# Reviewing a nanobody against an InsJ-like helix-turn-helix domain

The target is a Bacteroidota protein containing an insertion element IS150 InsJ-like helix-turn-helix domain, and the binder is a 126-residue nanobody. Nothing here is measured: the structures are computed, and so is every judgment of binding.

Target sequence: MCLIINNMTFSLTDTERINIISLHRTCKEKKSADKLKAILLLDKGFSCSEVAEMLLLDDDTIRTYRNQYLNYGSENLITNNNKGTSPKLTI

Starting design: QVQLVESGGGPVEAGGSLRLSCAASGRTSSIRAMAWFRQAPGKEREFLSVLIWARDSASIADSVKGRFTMSRDPAKITVYLQMNGLKPEDTAVYYCAAGRVTIDDDGQLVLSSVDWGQGTQVTVSS

Computed backbone of the complex, before any changes:
Amino acid sequence: MCLIINNMTFSLTDTERINIISLHRTCKEKKSADKLKAILLLDKGFSCSEVAEMLLLDDDTIRTYRNQYLNYGSENLITNNNKGTSPKLTI
Amino acid sequence: QVQLVESGGGPVEAGGSLRLSCAASGRTSSIRAMAWFRQAPGKEREFLSVLIWARDSASIADSVKGRFTMSRDPAKITVYLQMNGLKPEDTAVYYCAAGRVTIDDDGQLVLSSVDWGQGTQVTVSS
Repeated sequence: MCLIINNMTFSLTDTERINIISLHRTCKEKKSADKLKAILLLDKGFSCSEVAEMLLLDDDTIRTYRNQYLNYGSENLITNNNKGTSPKLTI
Repeated sequence: QVQLVESGGGPVEAGGSLRLSCAASGRTSSIRAMAWFRQAPGKEREFLSVLIWARDSASIADSVKGRFTMSRDPAKITVYLQMNGLKPEDTAVYYCAAGRVTIDDDGQLVLSSVDWGQGTQVTVSS
């Protein structure tokens, strides 16, 4: 069951924007950088489909990044994106 | 599951103040936002405020802006609704809700996977 809370567009506060720009400047992983770029582009008013086209990603991916930020903040975006890589012992 | 318990309701004179509390227990790690709603007799449940945990930001419905504020306890999964300048029109059952946040296709902020409290009665006399 979903409840409509209010009618608002996605936007960042000045503090959030500064923090995300700073994280992007020090980010070394492409996937984390794409997530941070996606958030900054959405803040500028581009739609998910426009951001997907700009970053060569899917609409669903951009929606996922947006929802990750809404629910978990910026730390979750840049936290270990290498999950699921296991040592494989094939001898 | 998450259990939500509201408290702090009761009778109050017009112009008075009340502070409602909502404490969460159970699988609280699933909570990403908490919200206050109210329902007056014969009316639909009305959104009042939401706090999104990771962004530590609250939004207040225009109808109560300036009179109601929402806050949280930094140490536990508990939110408050401070209600000042209460009017007879504020008489309702006040509900706490918890869940996750998304934005729908129309650009509206949506609370999903919602758990509700039992509600607490606020009665404002003239």

Both chains are numbered sequentially, without an antibody numbering scheme. The binder's CDR3 runs along the target's N-terminal strand, with Leu109 and Leu111 making backbone hydrogen bonds to target Leu3, Ile5 and Asn6. Framework residues Phe37, Phe47 and Trp116 cover the same strand.

Earlier in CDR3, Ile103 rests against target Phe10, Arg66 and Leu70. CDR1 and CDR2 meet target Tyr72, and binder Arg55 forms a salt bridge with target Glu16. Each candidate is built from, and compared with, the current lead, initially this design.

## CDR3 between helix and strand

The first candidate combines R100E, I103P and D106G in CDR3, and it underperforms in silico. It cannot be placed reliably on the target. The edits remove Arg100, which hydrogen-bonds to target Tyr72, the hydrophobic Ile103, and Asp106, which only grazes target Asn7. Proline and glycine may also reshape the loop, but the effects cannot be separated.

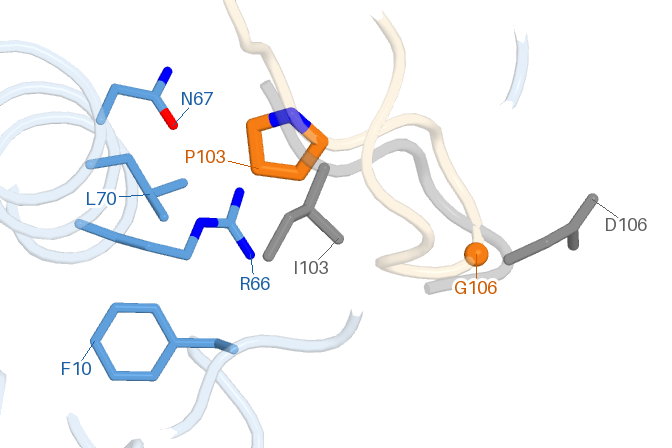
I103P and D106G near target Phe10, Arg66, Asn67 and Leu70, with old side chains gray, new ones orange and target residues blue. In every panel, a dashed line is a polar contact in that particular model; the text follows the consensus of the predictions, so the two can differ.

With G107K, Q108N and L109Y together, predicted binding is about the same. Tyr109 extends to target Thr9, Phe10 and Leu70 and hydrogen-bonds to the Phe10 backbone, but loses the backbone bond to Asn6. Asn108 keeps only target Ile4, and Lys107 just brushes Met8. Gains and losses may cancel, and the current lead stays.

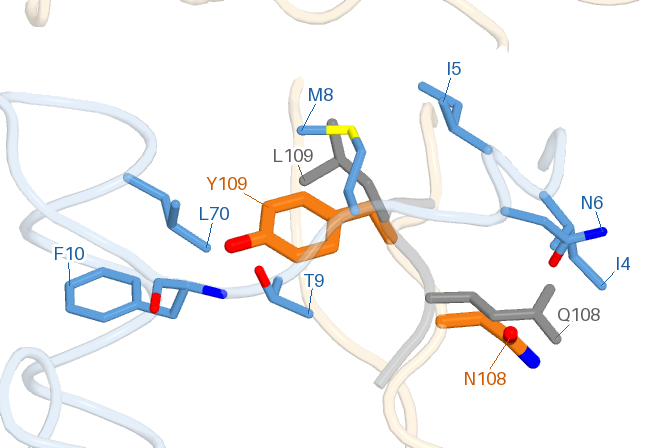
L109Y and Q108N beside target Ile4, Ile5, Asn6, Met8, Phe10 and Leu70.

T102V leaves the modelled interaction essentially unchanged. Threonine only skims target Asn67 and Leu70, whereas the similarly shaped, nonpolar valine settles against Asn67. The backbone hydrogen bond of binder Ile103 moves from target Arg66 to Asn67, which looks like an even trade. The edit is not kept.

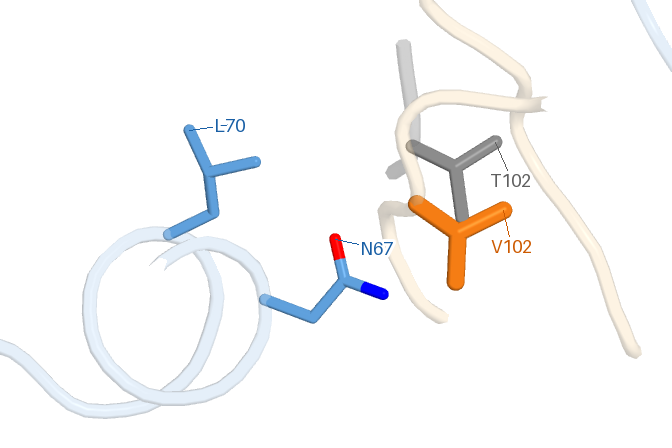
T102V next to target Asn67 and Leu70.

Q108N alone performs on a par with the current lead in silico. The shorter amide still touches target Ile4 and hydrogen-bonds to the Asn7 backbone. Its neighbor Leu109, however, loses the backbone bond to target Asn6, possibly offsetting the gain.

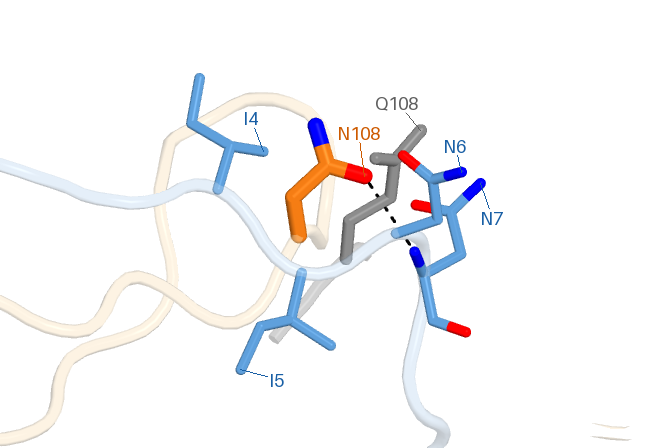
Q108N along target Ile4, Ile5, Asn6 and Asn7.

R100E by itself is predicted neither to improve nor to impair binding. The hydrogen bond to target Tyr72 disappears, and glutamate makes only glancing contact with Asn71. That bond therefore seems dispensable, and this charge reversal alone does not account for the first candidate's result.

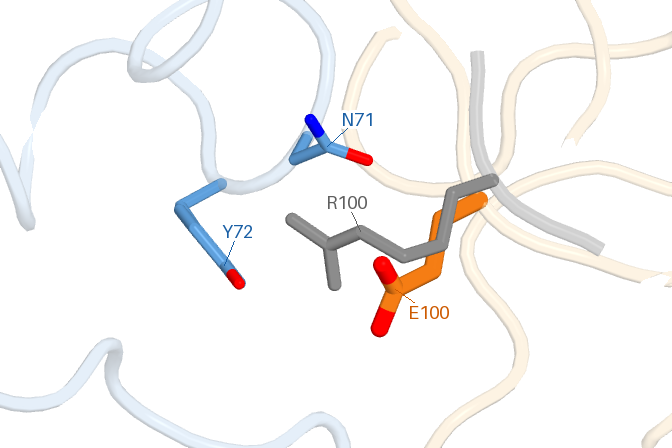
R100E near target Asn71 and Tyr72.

## CDR2 and CDR3 on the helical face

V101Y is predicted to impair binding. Val101 hydrogen-bonds to target Asn71 through its backbone, which tyrosine could in principle also do, yet the candidate has no dependable binding mode. The ring may be too bulky so close to the helix.

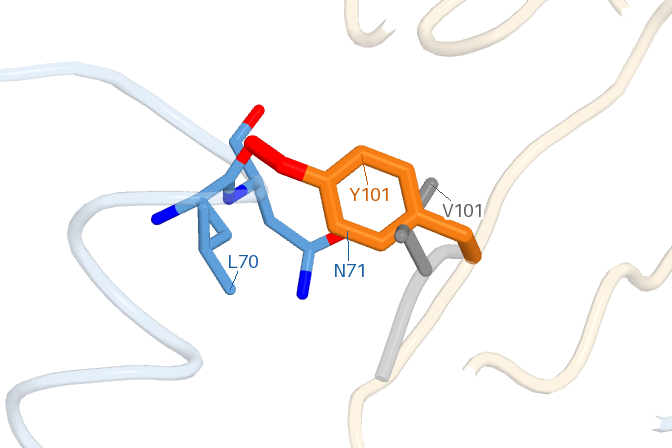
V101Y beside target Leu70 and Asn71.

Next come A54S, R100E and I103D, and the modelled interaction gets weaker. The complex is too uncertain for new contacts to be read. Two nonpolar residues become polar: Ala54, which lies against target Tyr72, and Ile103, which lies against Phe10 and Leu70. Since R100E is neutral alone, suspicion falls on these two, without deciding between them.

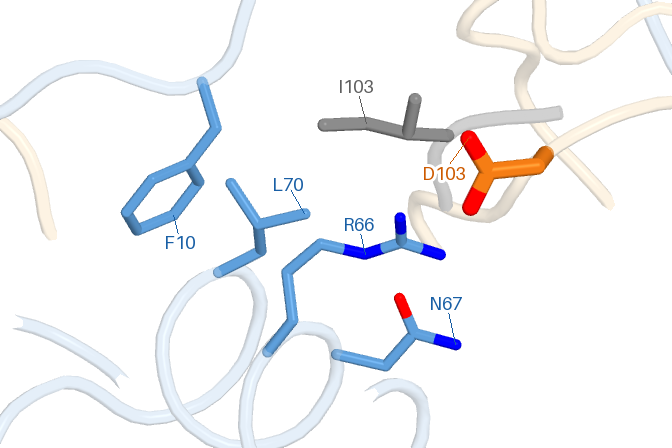
I103D, overlaid on the earlier design's pose, with target Phe10, Arg66, Asn67 and Leu70.

The candidate carrying R55Y in CDR2 is predicted to bind more weakly. Arg55 both pairs with target Glu16 and hydrogen-bonds to the Ser11 backbone, and with tyrosine no convincing pose emerges. A neutral ring cannot replace the salt bridge, suggesting that a long, positive side chain matters here.

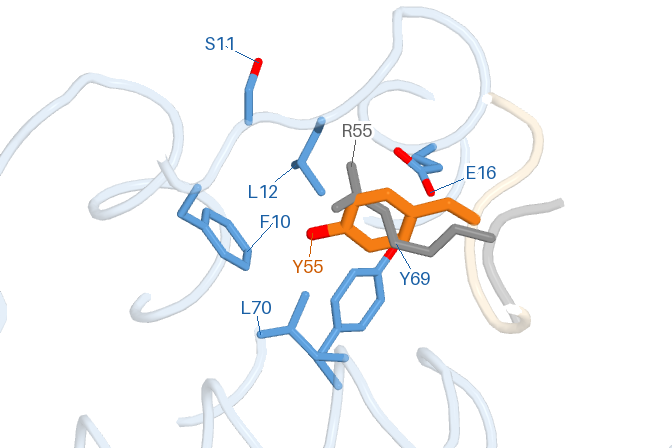
R55Y among target Phe10, Ser11, Glu16, Tyr69 and Leu70.

## The N-terminal strand and the Phe10 patch

L111F makes no appreciable difference to predicted binding and is not adopted. The backbone bond to target Leu3 survives, while the side chain shifts from Ile5 to Leu3. Binder Val50 and Val114 lose their contacts with the strand, so the ring appears to redistribute packing more than add to it.

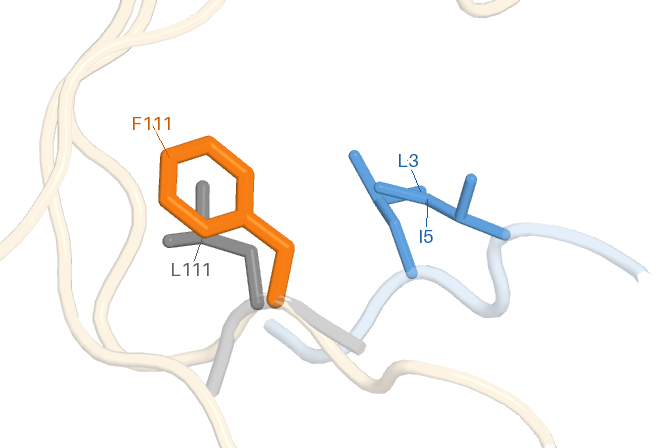
L111F against target Leu3 and Ile5.

The combination of T102V, G107N and Q108R outperforms the current lead in silico. Gly107 hardly engages the target, whereas Asn107 hydrogen-bonds to the Met8 backbone through both its own backbone and its side chain. Val102 meets target Asn67, Arg108 retains Ile4, and Ile103 now has backbone bonds to both Arg66 and Asn67.

Securing the end of the strand is a plausible explanation, and T102V is neutral alone, but neither of the other edits is isolated. All three carry forward.

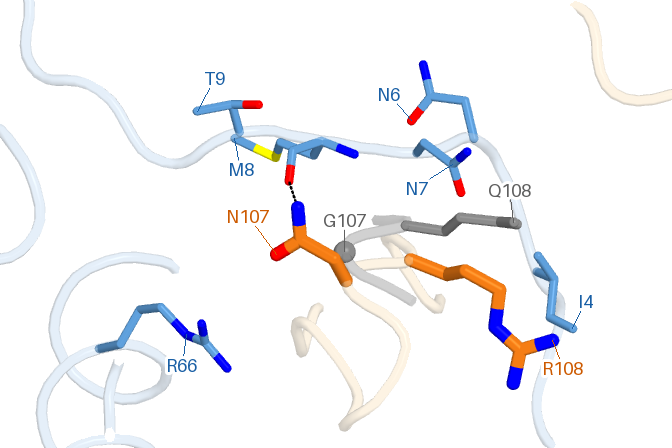
Q108R and G107N near target Ile4, Asn6, Asn7, Met8 and Thr9.

I103W weakens the modelled interaction. Isoleucine fits among target Phe10, Arg66 and Leu70, but the tryptophan candidate finds no trustworthy position on the target. The patch probably lacks room for an indole, however hydrophobic.

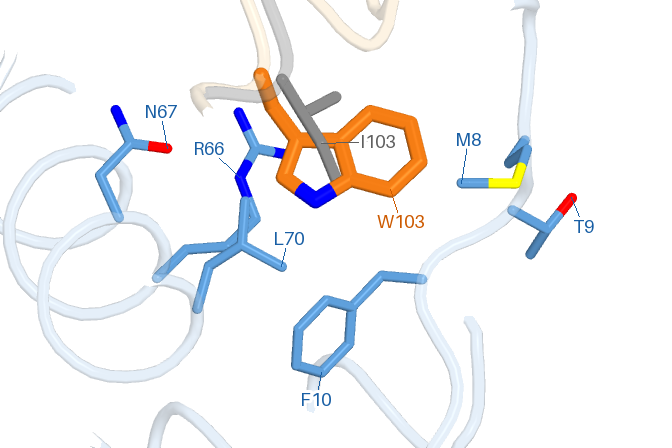
I103W amid target Met8, Phe10, Arg66, Asn67 and Leu70.

With I103L, the design is predicted to bind more tightly. Leucine keeps isoleucine's contacts and backbone bonds and also reaches target Met8, while binder Asp105 gains a salt bridge to target Arg66. Branching one carbon farther from the backbone may suit the patch better without adding bulk. This becomes the current lead.

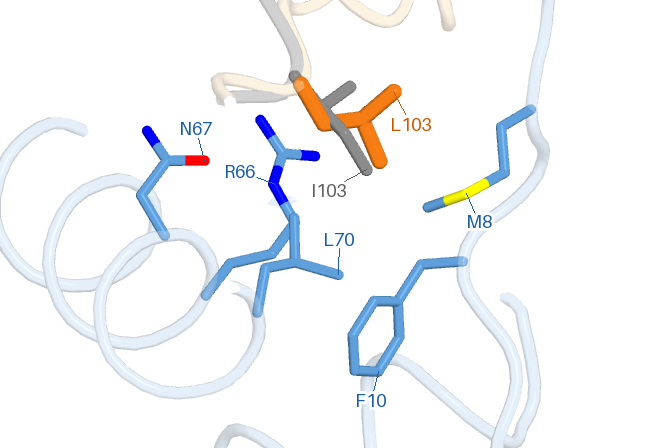
I103L with target Met8, Phe10, Arg66, Asn67 and Leu70.

V110T is predicted to improve binding. Threonine holds target Leu3 and Ile4, as valine does, loses Cys2 and makes no new hydrogen bond, so the contacts do not explain the gain. The edit joins the current lead.

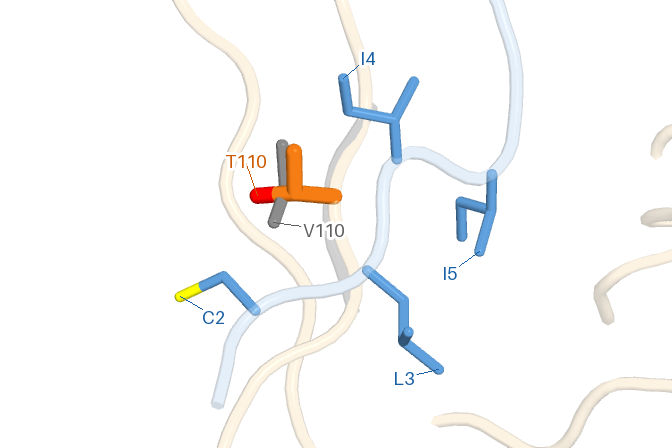
V110T along target Cys2, Leu3, Ile4 and Ile5.

## The Arg66 surface and surrounding loops

A candidate with R32K in CDR1, D56P in CDR2 and D104F in CDR3 underperforms by a wide margin in silico. Lys32 stays against target Asn71 and Tyr72 but loses arginine's hydrogen bond to the Asn71 backbone. Pro56 newly touches target Glu16, and Phe104 finds no lasting partner. Binder Asp105 also loses its salt bridges to target Arg63 and Arg66, although Asp106 picks up Arg66.

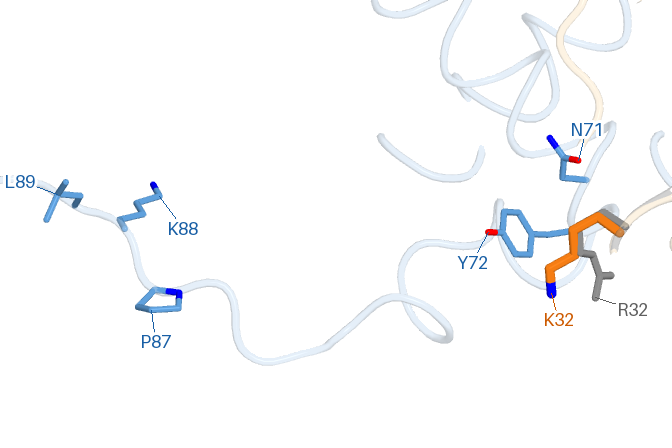
R32K near target Asn71, Tyr72, Pro87, Lys88 and Leu89.

When D104F is made alone, the modelled interaction gets much weaker. Asp104 only grazes target Arg66, yet replacing it again costs both Asp105 salt bridges, and the substitute pairing through Asp106 does not appear to compensate. Asp104 may help orient this acidic stretch toward the arginines. This edit is enough to explain the previous drop, leaving R32K and D56P unresolved.

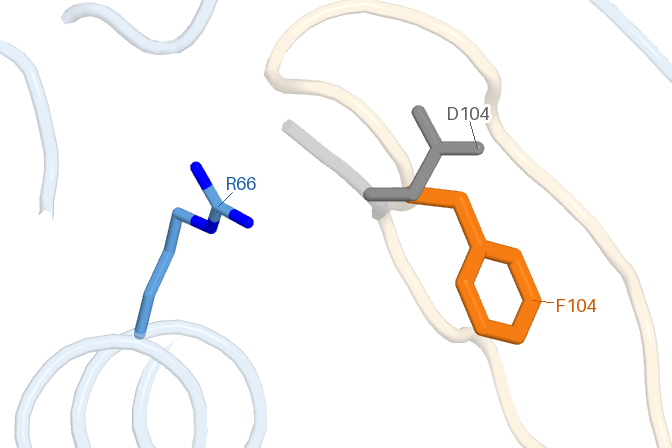
D104F beside target Arg66.

L103D is predicted to impair binding severely. Aspartate gains a salt bridge with target Arg66 but gives up leucine's contacts with Met8, Phe10 and Leu70 and both backbone bonds. One ion pair is apparently a poor exchange for that hydrophobic fit.

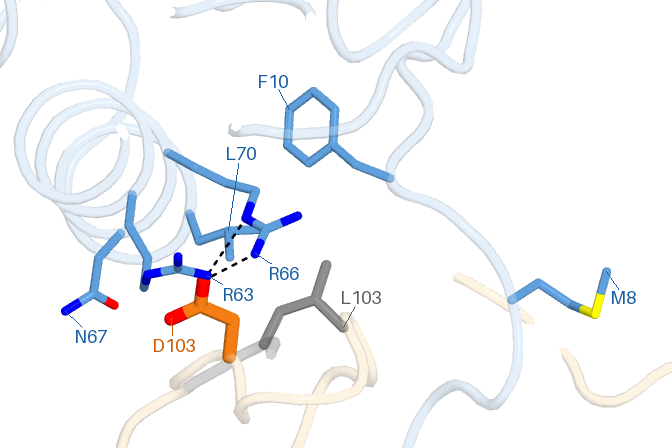
L103D among target Met8, Phe10, Arg63, Arg66, Asn67 and Leu70.

I52F, in CDR2, underperforms the current lead in silico. Isoleucine scarcely reaches target Leu70, while phenylalanine contacts both Leu70 and Met8. Binder Ser59 loses its hydrogen bond to target Asn6, and Arg100 gains one to Tyr72. The ring may nudge the binder out of position, though the contacts give no clear cause.

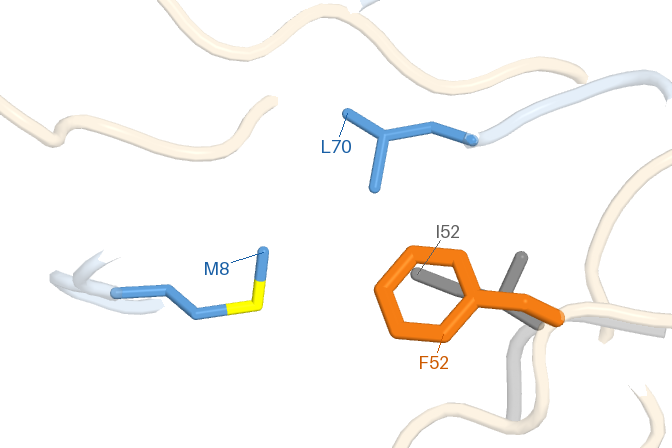
I52F next to target Met8 and Leu70.

With S113F, late in CDR3, the design is predicted to bind far more weakly. Ser113 has only marginal contact with target Met1, yet the candidate cannot be positioned with any certainty. The lost contact explains little; a large ring may disturb the loop beside the paired strands.

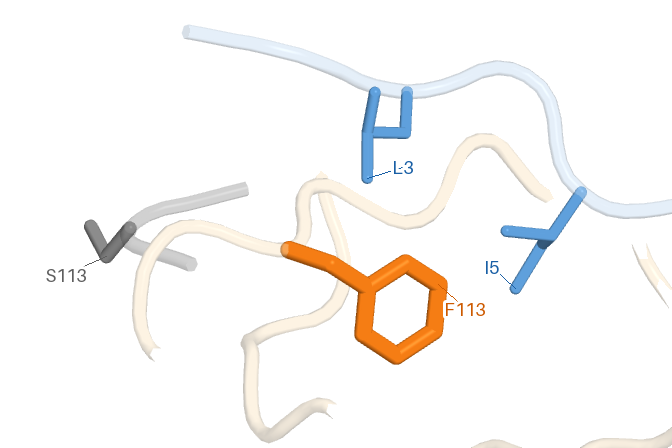
S113F, overlaid on the earlier design's pose, near target Leu3 and Ile5.

## The complete interface

The best design carries T102V, I103L, G107N, Q108R and V110T, all in CDR3. It far outperforms the starting design in silico, and its interface is predicted with confidence.

Final design: QVQLVESGGGPVEAGGSLRLSCAASGRTSSIRAMAWFRQAPGKEREFLSVLIWARDSASIADSVKGRFTMSRDPAKITVYLQMNGLKPEDTAVYYCAAGRVVLDDDNRLTLSSVDWGQGTQVTVSS

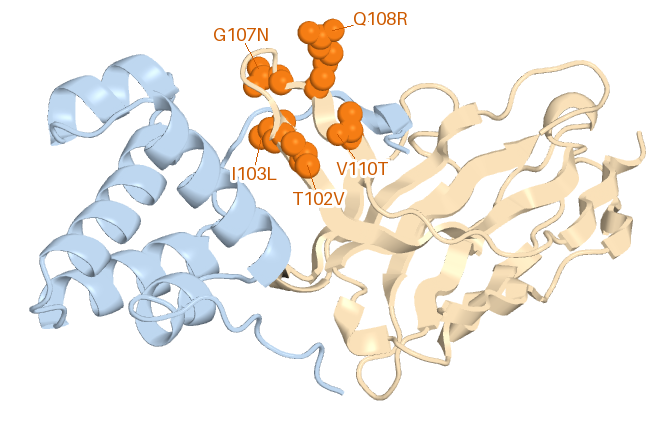
The final complex, with the target pale blue, the binder pale orange and side chains that differ from the start as orange spheres.

## What the target asks of a binder

The predictions favor backbone pairing with the target's strand through binder Leu109 and Leu111, with Phe37, Phe47 and Trp116 covering target Leu3 and Ile5. They favor threonine over valine at binder position 110, and Asn107 bonded to target Met8, at least alongside Val102 and Arg108.

At binder position 103, they favor a medium aliphatic side chain, leucine above isoleucine, against target Met8, Phe10 and Leu70. Charge appears to matter on either side: binder Arg55 facing target Glu16, and Asp105, supported by Asp104, facing target Arg63 and Arg66. Binder positions 100, 102, 108 and 111 tolerate the single edits tried.

The predictions disfavor aspartate at binder position 103 and the aromatic replacements tried at 52, 55, 101, 103, 104 and 113. Even a residue with little target contact may be a poor place for added bulk.